# Shaping a nanobody interface against a DUF7674 protein

The target was a DUF7674 domain-containing protein from Blastopirellula marina.

Target sequence: MTLSAAEVIERIEATYPQLSSVLHDEIVEGLTHLQIAEFSRLTQQQIDEHDCDGFQRTCRLFIELWDNAVPAVINALNVSFLEHLVFEDETILRRWAYDGMPERMRVAYEEMQLHNRRIHGQENA

Starting nanobody, numbered sequentially along its chain: EVQLVESGGGLVQAGESLRLSCAASGSSYPIGAAGWYRQPPGKQREGVAAIGGRGNTKYAESVKGRFAISKANAKNTVYLQMNSLRPEDTAVYYCKVYVDFTEYWGQGTQVTVSS

In silico complex, binder last:
């Protein structure tokens, strides 16, 4: 069955219960892009802190959601989660996360970064 | 451990302004989402204003156009600018912040608006 926005958020909460309070706060509830941005913020912390097991778990969850969500939520997963991830930084070594990311996610990430470079004339931020 | 320091409350006359501050310390993580809540005398605590991690804001109807929430990430501080204060705004004001996705509450600061 195709997952609704609410069902996607419930799946995220089931995996990361520490997000439940912020995901249902009045400031983001019902706003799928903002809720998925909180999931992206947690994932960036996993990357920055070298939480390999956590990042692997996040990637598995992301693929499950990506394969089964309604189109509006797939768009949010692309632009509010995947596109926001940062793997390049002179002060933090993040190569392990980039190299460990499933190829499907890495290809989509690179396509979005290439598109952004064409539009803005910039390297990945 | 995270600690919140609220300041800026006090006694003012109707029509005047106050600015509340809520500063987080004790964590390397920045404040994400945050909000201000108030408890008027003899009443239940109610939401006043909120700001999300992306900077989106939300206000209670009774304060729209008079109050403004903001966040200074460099200072890890949330503000509530309160303009055109009314006696009905008299309450203990509490900040709520998310740090590392964990909810923390300030101790409360009294705001008293006299006629």
């Amino acid at each position: 069955m195709t997952l609704s926005a609410a069902e996607v958020i419930e799946r995220i909460e089931a995996t990361y219960p520490q997000l439940s309070s912020v995901l249902h706060d009045e400031i983001v509830e019902g706003l799928t892009h903002l809720q998925i941005a909180e999931f992206s913020r947690l994932t960036q912390q996993q990357i920055d802190e070298h939480d390999c097991d956590g990042f692997q778990r996040t990637c598995r969850l992301f693929i499950e959601l990506w394969d089964n969500a309604v189109p509006a939520v797939i768009n949010a997963l692309n632009v509010s989660f995947l596109e926001h991830l940062v793997f390049e930084d002179e002060t933090i070594l993040r190569r392990w996360a980039y190299d460990g990311m499933p190829e499907r996610m890495r290809v989509a990430y690179e396509e979005m970064q290439l598109h952004n470079r064409r539009i803005h004339g910039q390297e990945n931020a | 451990e995270v600690q919140l320091v609220e300041s800026g409350g006090g006694l003012v006359q109707a029509g005047e302004s106050l600015r509340l501050s809520c500063a987080a310390s004790g964590s390397s993580y920045p404040i994400g989402a945050a909000g201000w809540y108030r408890q008027p005398p003899g009443k239940q605590r109610e939401g006043v204003a909120a700001i999300g991690g992306r900077g989106n804001t939300k206000y209670a109807e009774s304060v729209k156009g008079r109050f403004a929430i903001s966040k200074a990430n460099a200072k890890n501080t949330v503000y509530l600018q309160m303009n055109s204060l009314r006696p009905e705004d008299t309450a203990v004001y509490y900040c709520k912040v998310y740090v590392d996705f964990t909810e923390y509450w300030g101790q409360g600061t009294q705001v008293t608006v006299s006629s």

All structures and outcomes here were computed, and none was confirmed by experiment.

## CDR2 and its neighbors

The first mutant combined A33G, I51V and N56W. Within the binder, these substitutions greatly decreased predicted affinity for the target. Binder N56 had hydrogen-bonded to the backbone of target I27 and packed against I27 and L34, while binder A33 and I51 only grazed the surface. The mutant could not be placed reliably, so crowding by the bulky tryptophan was only one possible cause.

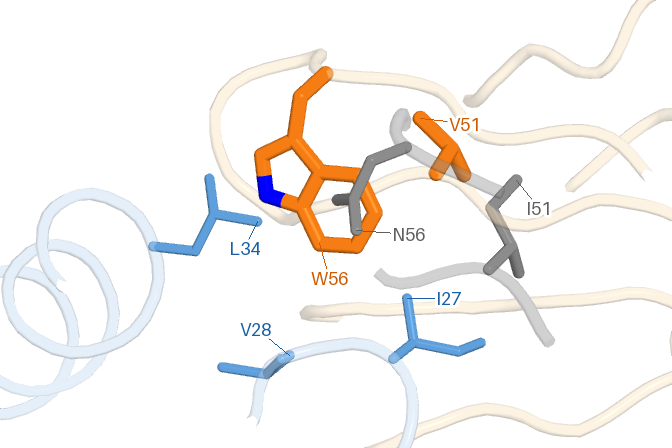
N56W and I51V near target I27, V28 and L34, with old side chains gray, new ones orange and target residues blue. Each close-up shows one of several predicted models, with close polar atoms joined by dashes; the description keeps to bonds found in a majority of the models.

With R54K and K58I, again made in the starting design, the modelled complex seemed far more loosely bound. Binder R54 had rested on target L34, A37 and H84, whereas lysine merely brushed the last two. Binder I58 actually gained packing on target I27, which suggested that losing arginine's broad, flat end was the greater cost.

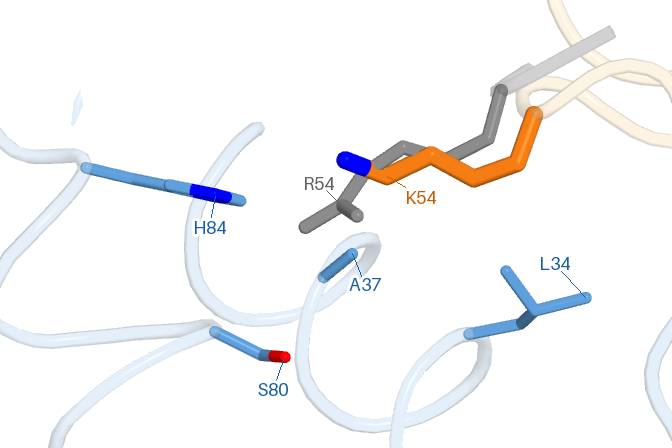
R54K beside target L34, A37, S80 and H84.

## CDR1 and CDR3 along the target helices

Against the target, Y29A with F101L made for a much worse predicted binder. Binder Y29 had packed on target Q45 and E49 and hydrogen-bonded to E49, and binder F101 had lain against target L19, R41 and L42. No dependable binding arrangement emerged, perhaps because removing two aromatic rings gave up too much contact surface.

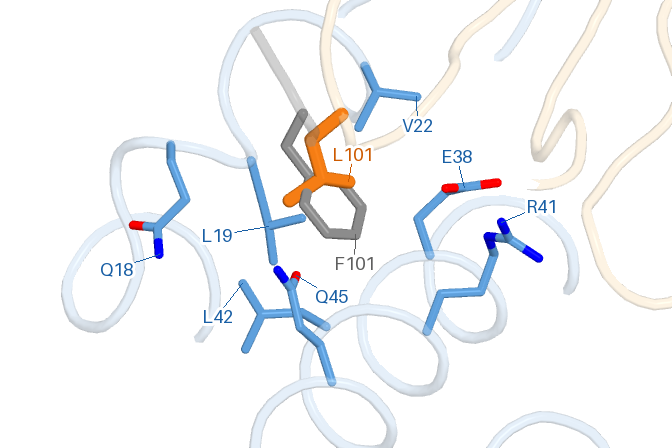
F101L among target residues including L19, R41 and L42.

The next mutant carried Y29P, I51V and D100Y, and the prediction was, in short, far worse. The substitutions removed the side chains behind two hydrogen bonds, from binder Y29 to target E49 and from binder D100 to target Q45. Proline might also have bent CDR1, but the complex was too uncertain to tell.

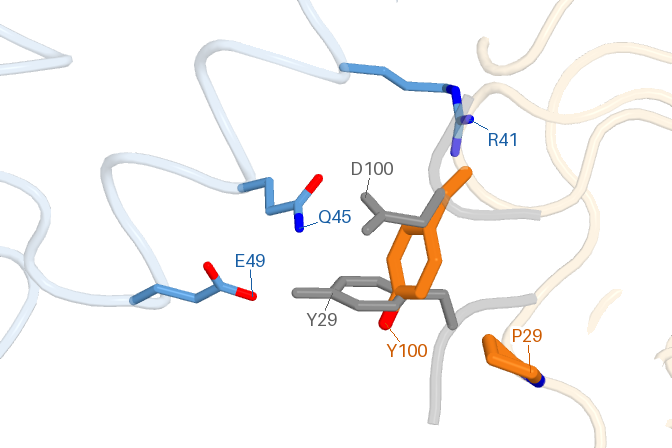
D100Y and Y29P near target R41, Q45 and E49.

The computed effect of G52N and F101W on binding was strongly detrimental. Binder G52 had lightly touched target I27, and binder F101 had fitted against two target leucines and an arginine. Both replacements were larger, so either could have run short of room, although no trustworthy placement was available to show it.

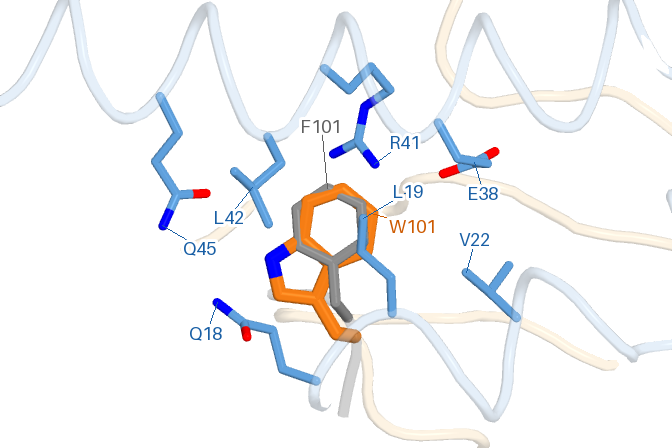
F101W with target L19, V22, R41 and L42 around it.

Within the binder, G53K and Y98N sharply lowered the expected affinity. Y98, in CDR3, had done two jobs, packing against target S21, V22 and D25 and hydrogen-bonding to S21 and D25. Asparagine retained polar groups but lacked the ring, while lysine added bulk where binder G53 had skimmed target E38. The mutant found no convincing position on the target.

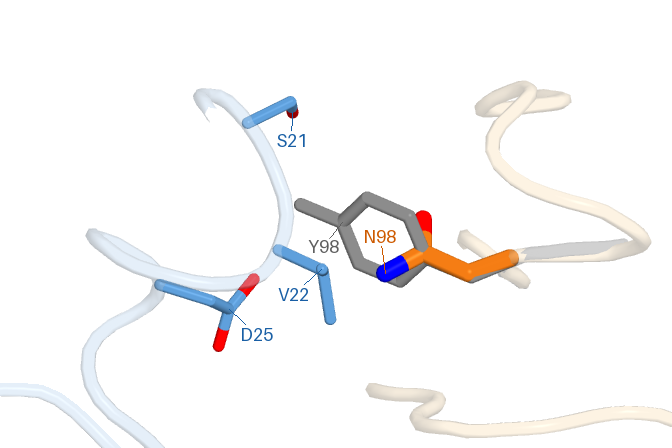
Y98N, laid onto the earlier design's pose, beside target S21, V22 and D25.

With R54F and F101Y, the predicted complex seemed much more loosely bound. Phenylalanine removed the binder's charge beside target L34, A37 and H84, and tyrosine added a hydroxyl to the ring facing target L19 and L42. Burying a hydroxyl among leucines could have been costly, but the new contacts remained unresolved.

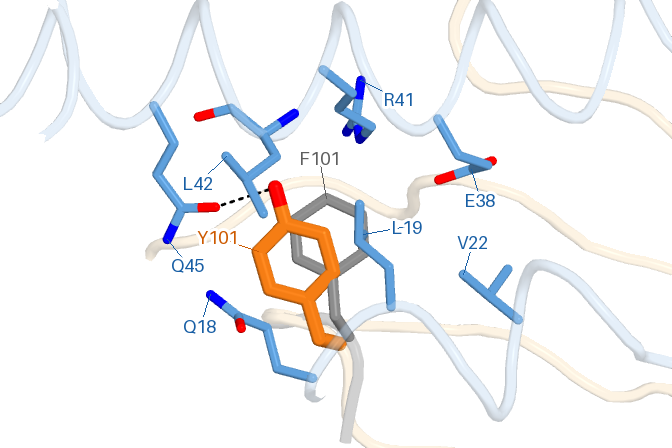
F101Y near target L19, E38, R41 and L42.

## The CDR2 and CDR3 contact patches

Against the target, R54Y, K58L and Y98F made for an essentially unchanged binder in the prediction, and the starting sequence remained the working design. Binder Y54 packed on target A37, R41 and H84, and binder L58 grazed target I27 and L31. Binder F98 lost tyrosine's hydrogen bonds but kept its packing, while framework Y37 gained packing and a hydrogen bond with target E26. The ring at position 98 therefore seemed more important than its hydroxyl, though gains might have masked losses.

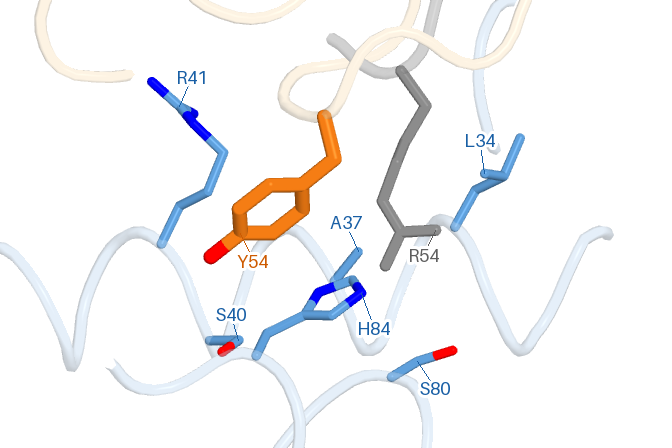
R54Y beside target L34, A37, R41 and H84.

The modelled effect of G53K with Y98S was severely detrimental. Serine offered a hydroxyl but probably could not cover target S21, V22 and D25 as a ring had, and no reliable complex resulted. Both this mutant and the Y98N mutant contained G53K, however, so that lysine could also have explained both results.

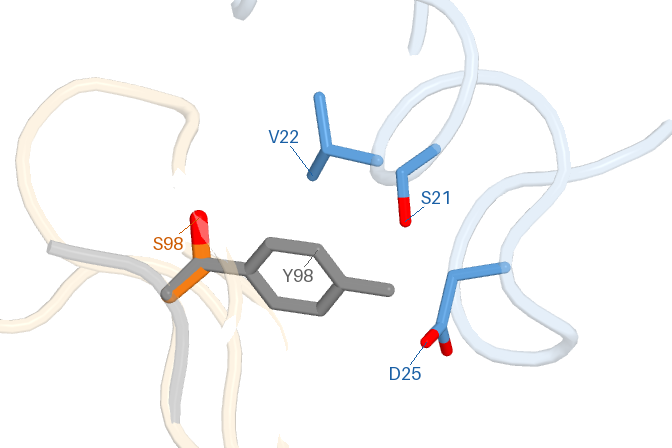
Y98S, superimposed on the earlier design's pose, with target S21, V22 and D25.

Within the binder, K58N, K96Y and F101N greatly reduced computed affinity. Binder K96 had formed a salt bridge with target D25, which uncharged tyrosine could not reproduce. F101N put a small polar group where a ring had met target leucines, and K58N altered a faint contact with target E26 and I27. The mutant's placement was uncertain, and these effects could not be separated.

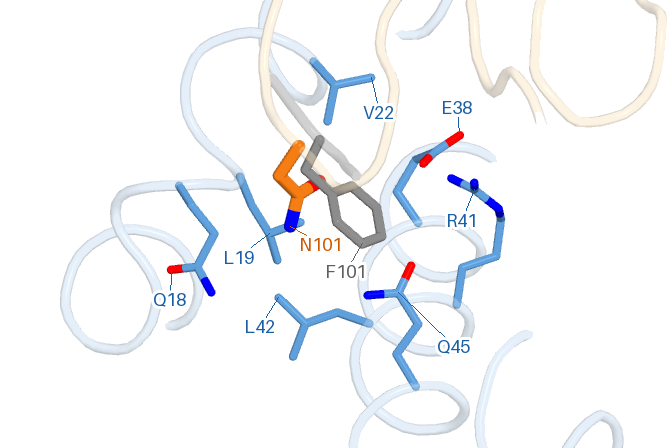
F101N, overlaid on the earlier design's pose, near target L19, R41 and L42.

## CDR1 and the surface around target V22 and I27

The prediction for A33P with D100N was, put briefly, far better, and this mutant became the working design. Binder A33 had scarcely reached target V22 and I27, whereas P33 packed on target V22 and E38. Binder N100 kept the hydrogen bond to target Q45 while shedding a negative charge.

New hydrogen bonds also joined binder Y37 to target E26, binder R54 to the backbone of target S80, and binder Y98 to the backbone of target S21. Proline might have filled a gap and stiffened CDR1, and a neutral amide might have suited a surface with several acidic residues. Neither substitution was tested alone.

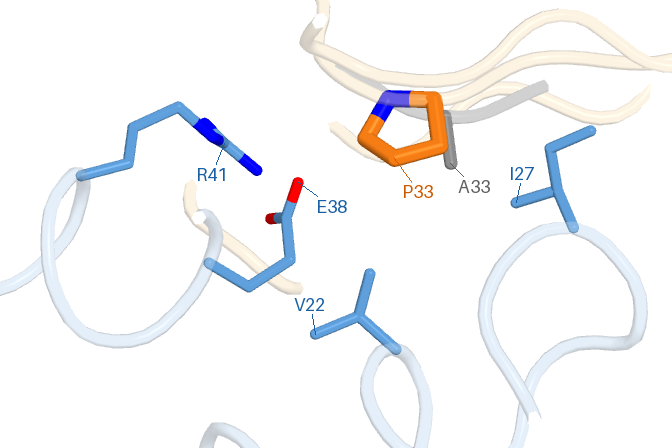
A33P among target V22, I27, E38 and R41.

The expected effect of adding R54K, Y98R and E103L to this working design was strongly detrimental. E103L removed a binder negative charge close to target D25, in principle easing repulsion. But the mutant also replaced the ring at position 98 and the arginine that had hydrogen-bonded to target S80 and H84. Those losses plausibly outweighed any relief, though no credible bound structure emerged.

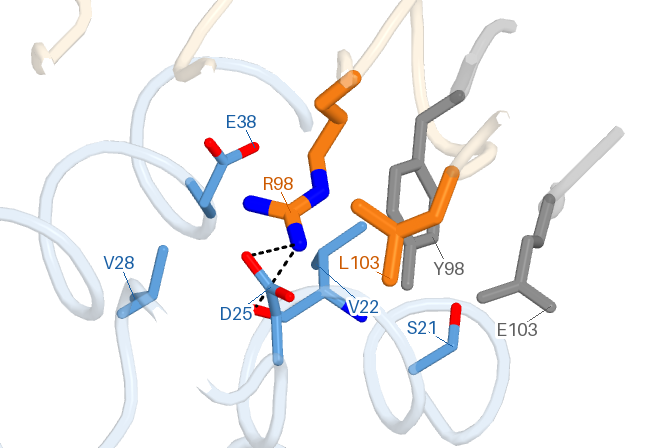
Y98R and E103L near target S21, V22 and D25.

With A50W, R54F and F101L, the modelled complex seemed far less tightly bound. Binder W50 kept alanine's contact with target I27 and added packing and a hydrogen bond to target E26, whose backbone also bonded to binder K58. In exchange, the hydrogen bonds of binder R54 and N56 disappeared. Binder L101 still touched target L19 and L42 but lost R41, which binder F54 now contacted. New contacts evidently did not guarantee a better fit.

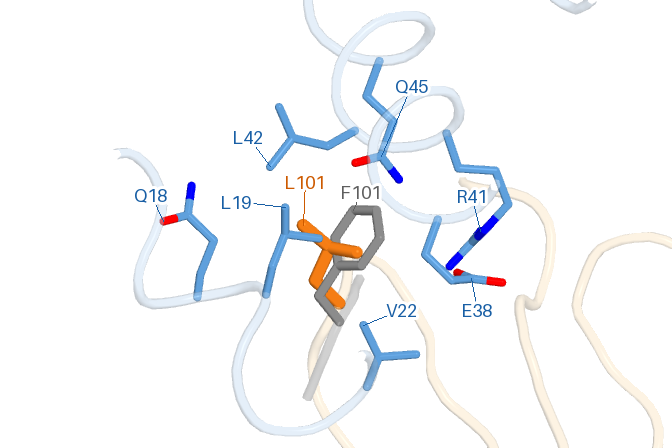
F101L shown with target L19, R41, L42 and Q45.

Against the target, I51L, R54H and E103P made for a worse predicted binder. Binder L51 still only skimmed target I27, and binder P103 traded a like-charge neighbor for packing on target S21. Binder H54 lay against target A37, R41 and H84 without arginine's hydrogen bonds, and binder N56 lost its bond to the target I27 backbone. These mixed changes did not single out a cause.

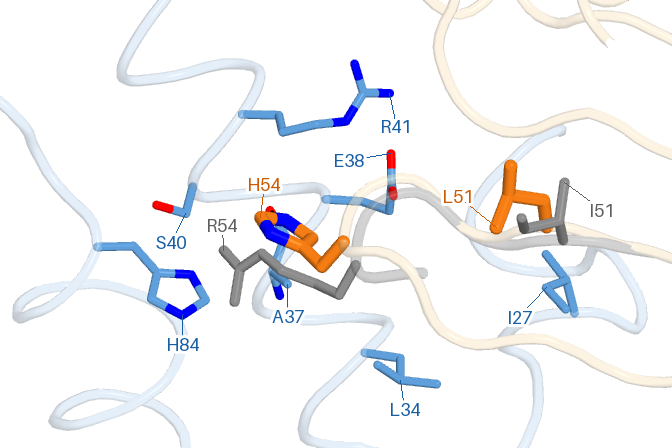
R54H and I51L near target I27, A37, R41 and H84.

For G32L with P33W, the computed verdict was simply much worse. Binder G32 had just reached target R41, and binder P33 had nestled against target V22 and E38. Two large side chains probably overfilled this space or reshaped CDR1, but the mutant could not be positioned with any certainty.

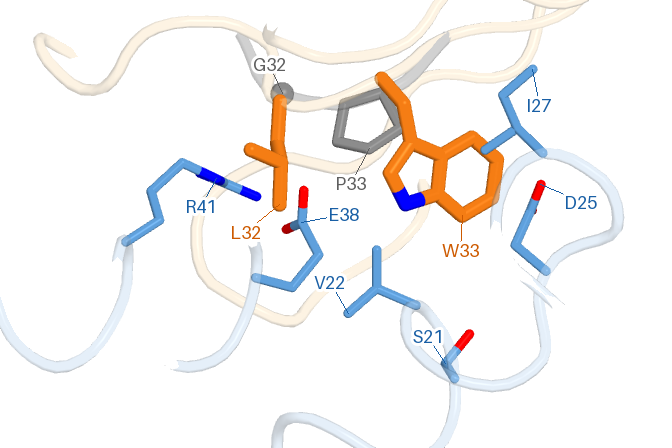
P33W and G32L, laid onto the earlier design's pose, near target V22, E38 and R41.

## CDR2 around target L34

The predicted effect of R54Y, N56E and Y98F on binding was favorable, and all three entered the working design. Binder Y54 packed on target A37, R41 and H84, binder E56 stayed against target L34, and binder F98 still covered target S21, V22 and D25. All three positions gave up hydrogen bonds, so those bonds were apparently dispensable here.

Meanwhile, binder P33 gained packing on target I27 and V28, as did binder Y37 on target E26, suggesting a snugger overall fit. R54Y and Y98F had earlier appeared in a neutral mutant, but its background differed too, so N56E could not take sole credit.

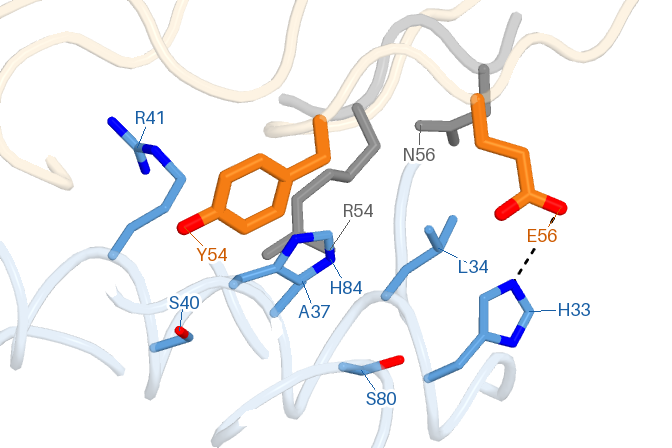
R54Y and N56E beside target L34, A37, R41 and H84.

Within the binder, G52A and K58L left predicted affinity about the same and were not kept. Binder A52 gained packing on target L34. Binder L58 gave up lysine's hydrogen bonds to the backbone of target E26 and I27, only brushing I27 and L31, and binder P33 lost its packing on target V28. The gain and the losses might have cancelled.

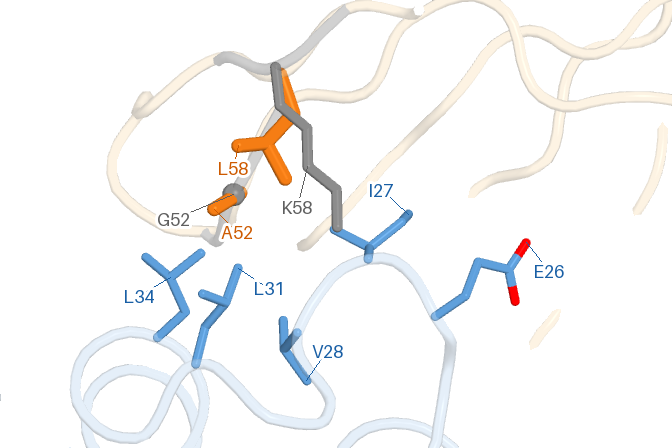
K58L and G52A near target E26, I27, L31 and L34.

## The whole interface

The best design carried A33P, R54Y, N56E, Y98F and D100N. It was predicted to bind far better than the start, with a confidently modelled interface.

Final sequence: EVQLVESGGGLVQAGESLRLSCAASGSSYPIGPAGWYRQPPGKQREGVAAIGGYGETKYAESVKGRFAISKANAKNTVYLQMNSLRPEDTAVYYCKVFVNFTEYWGQGTQVTVSS

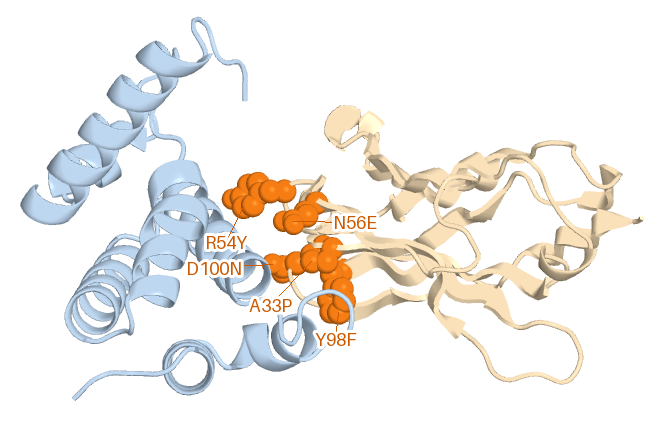
The final complex, with the target pale blue, the binder pale orange and side chains that differ from the start as orange spheres.

The predictions favored a binder that laid aromatic rings on the target's helices: Y29 on target Q45 and E49, Y54 on target A37, R41 and H84, phenylalanine or tyrosine at 98 on target S21, V22 and D25, and F101 on target L19, R41 and L42. They also favored a compact proline at binder position 33 together with a neutral hydrogen-bonding amide at 100. At the target's D25 to V28 loop, binder K96 supplied salt bridges, Y37 and K58 supplied hydrogen bonds, and P33 and A50 supplied packing. Nearby, binder E56 rested on target L34.

The predictions argued against replacing binder Y29, K96 or F101, removing the ring at 98, or putting large side chains at 32, 33, 50 or 53. At position 54, lysine, phenylalanine and histidine appeared only in poorer mutants, although the latter two touched the same target residues as tyrosine. Because every mutant combined substitutions, these preferences applied most securely to the combinations in which they were seen.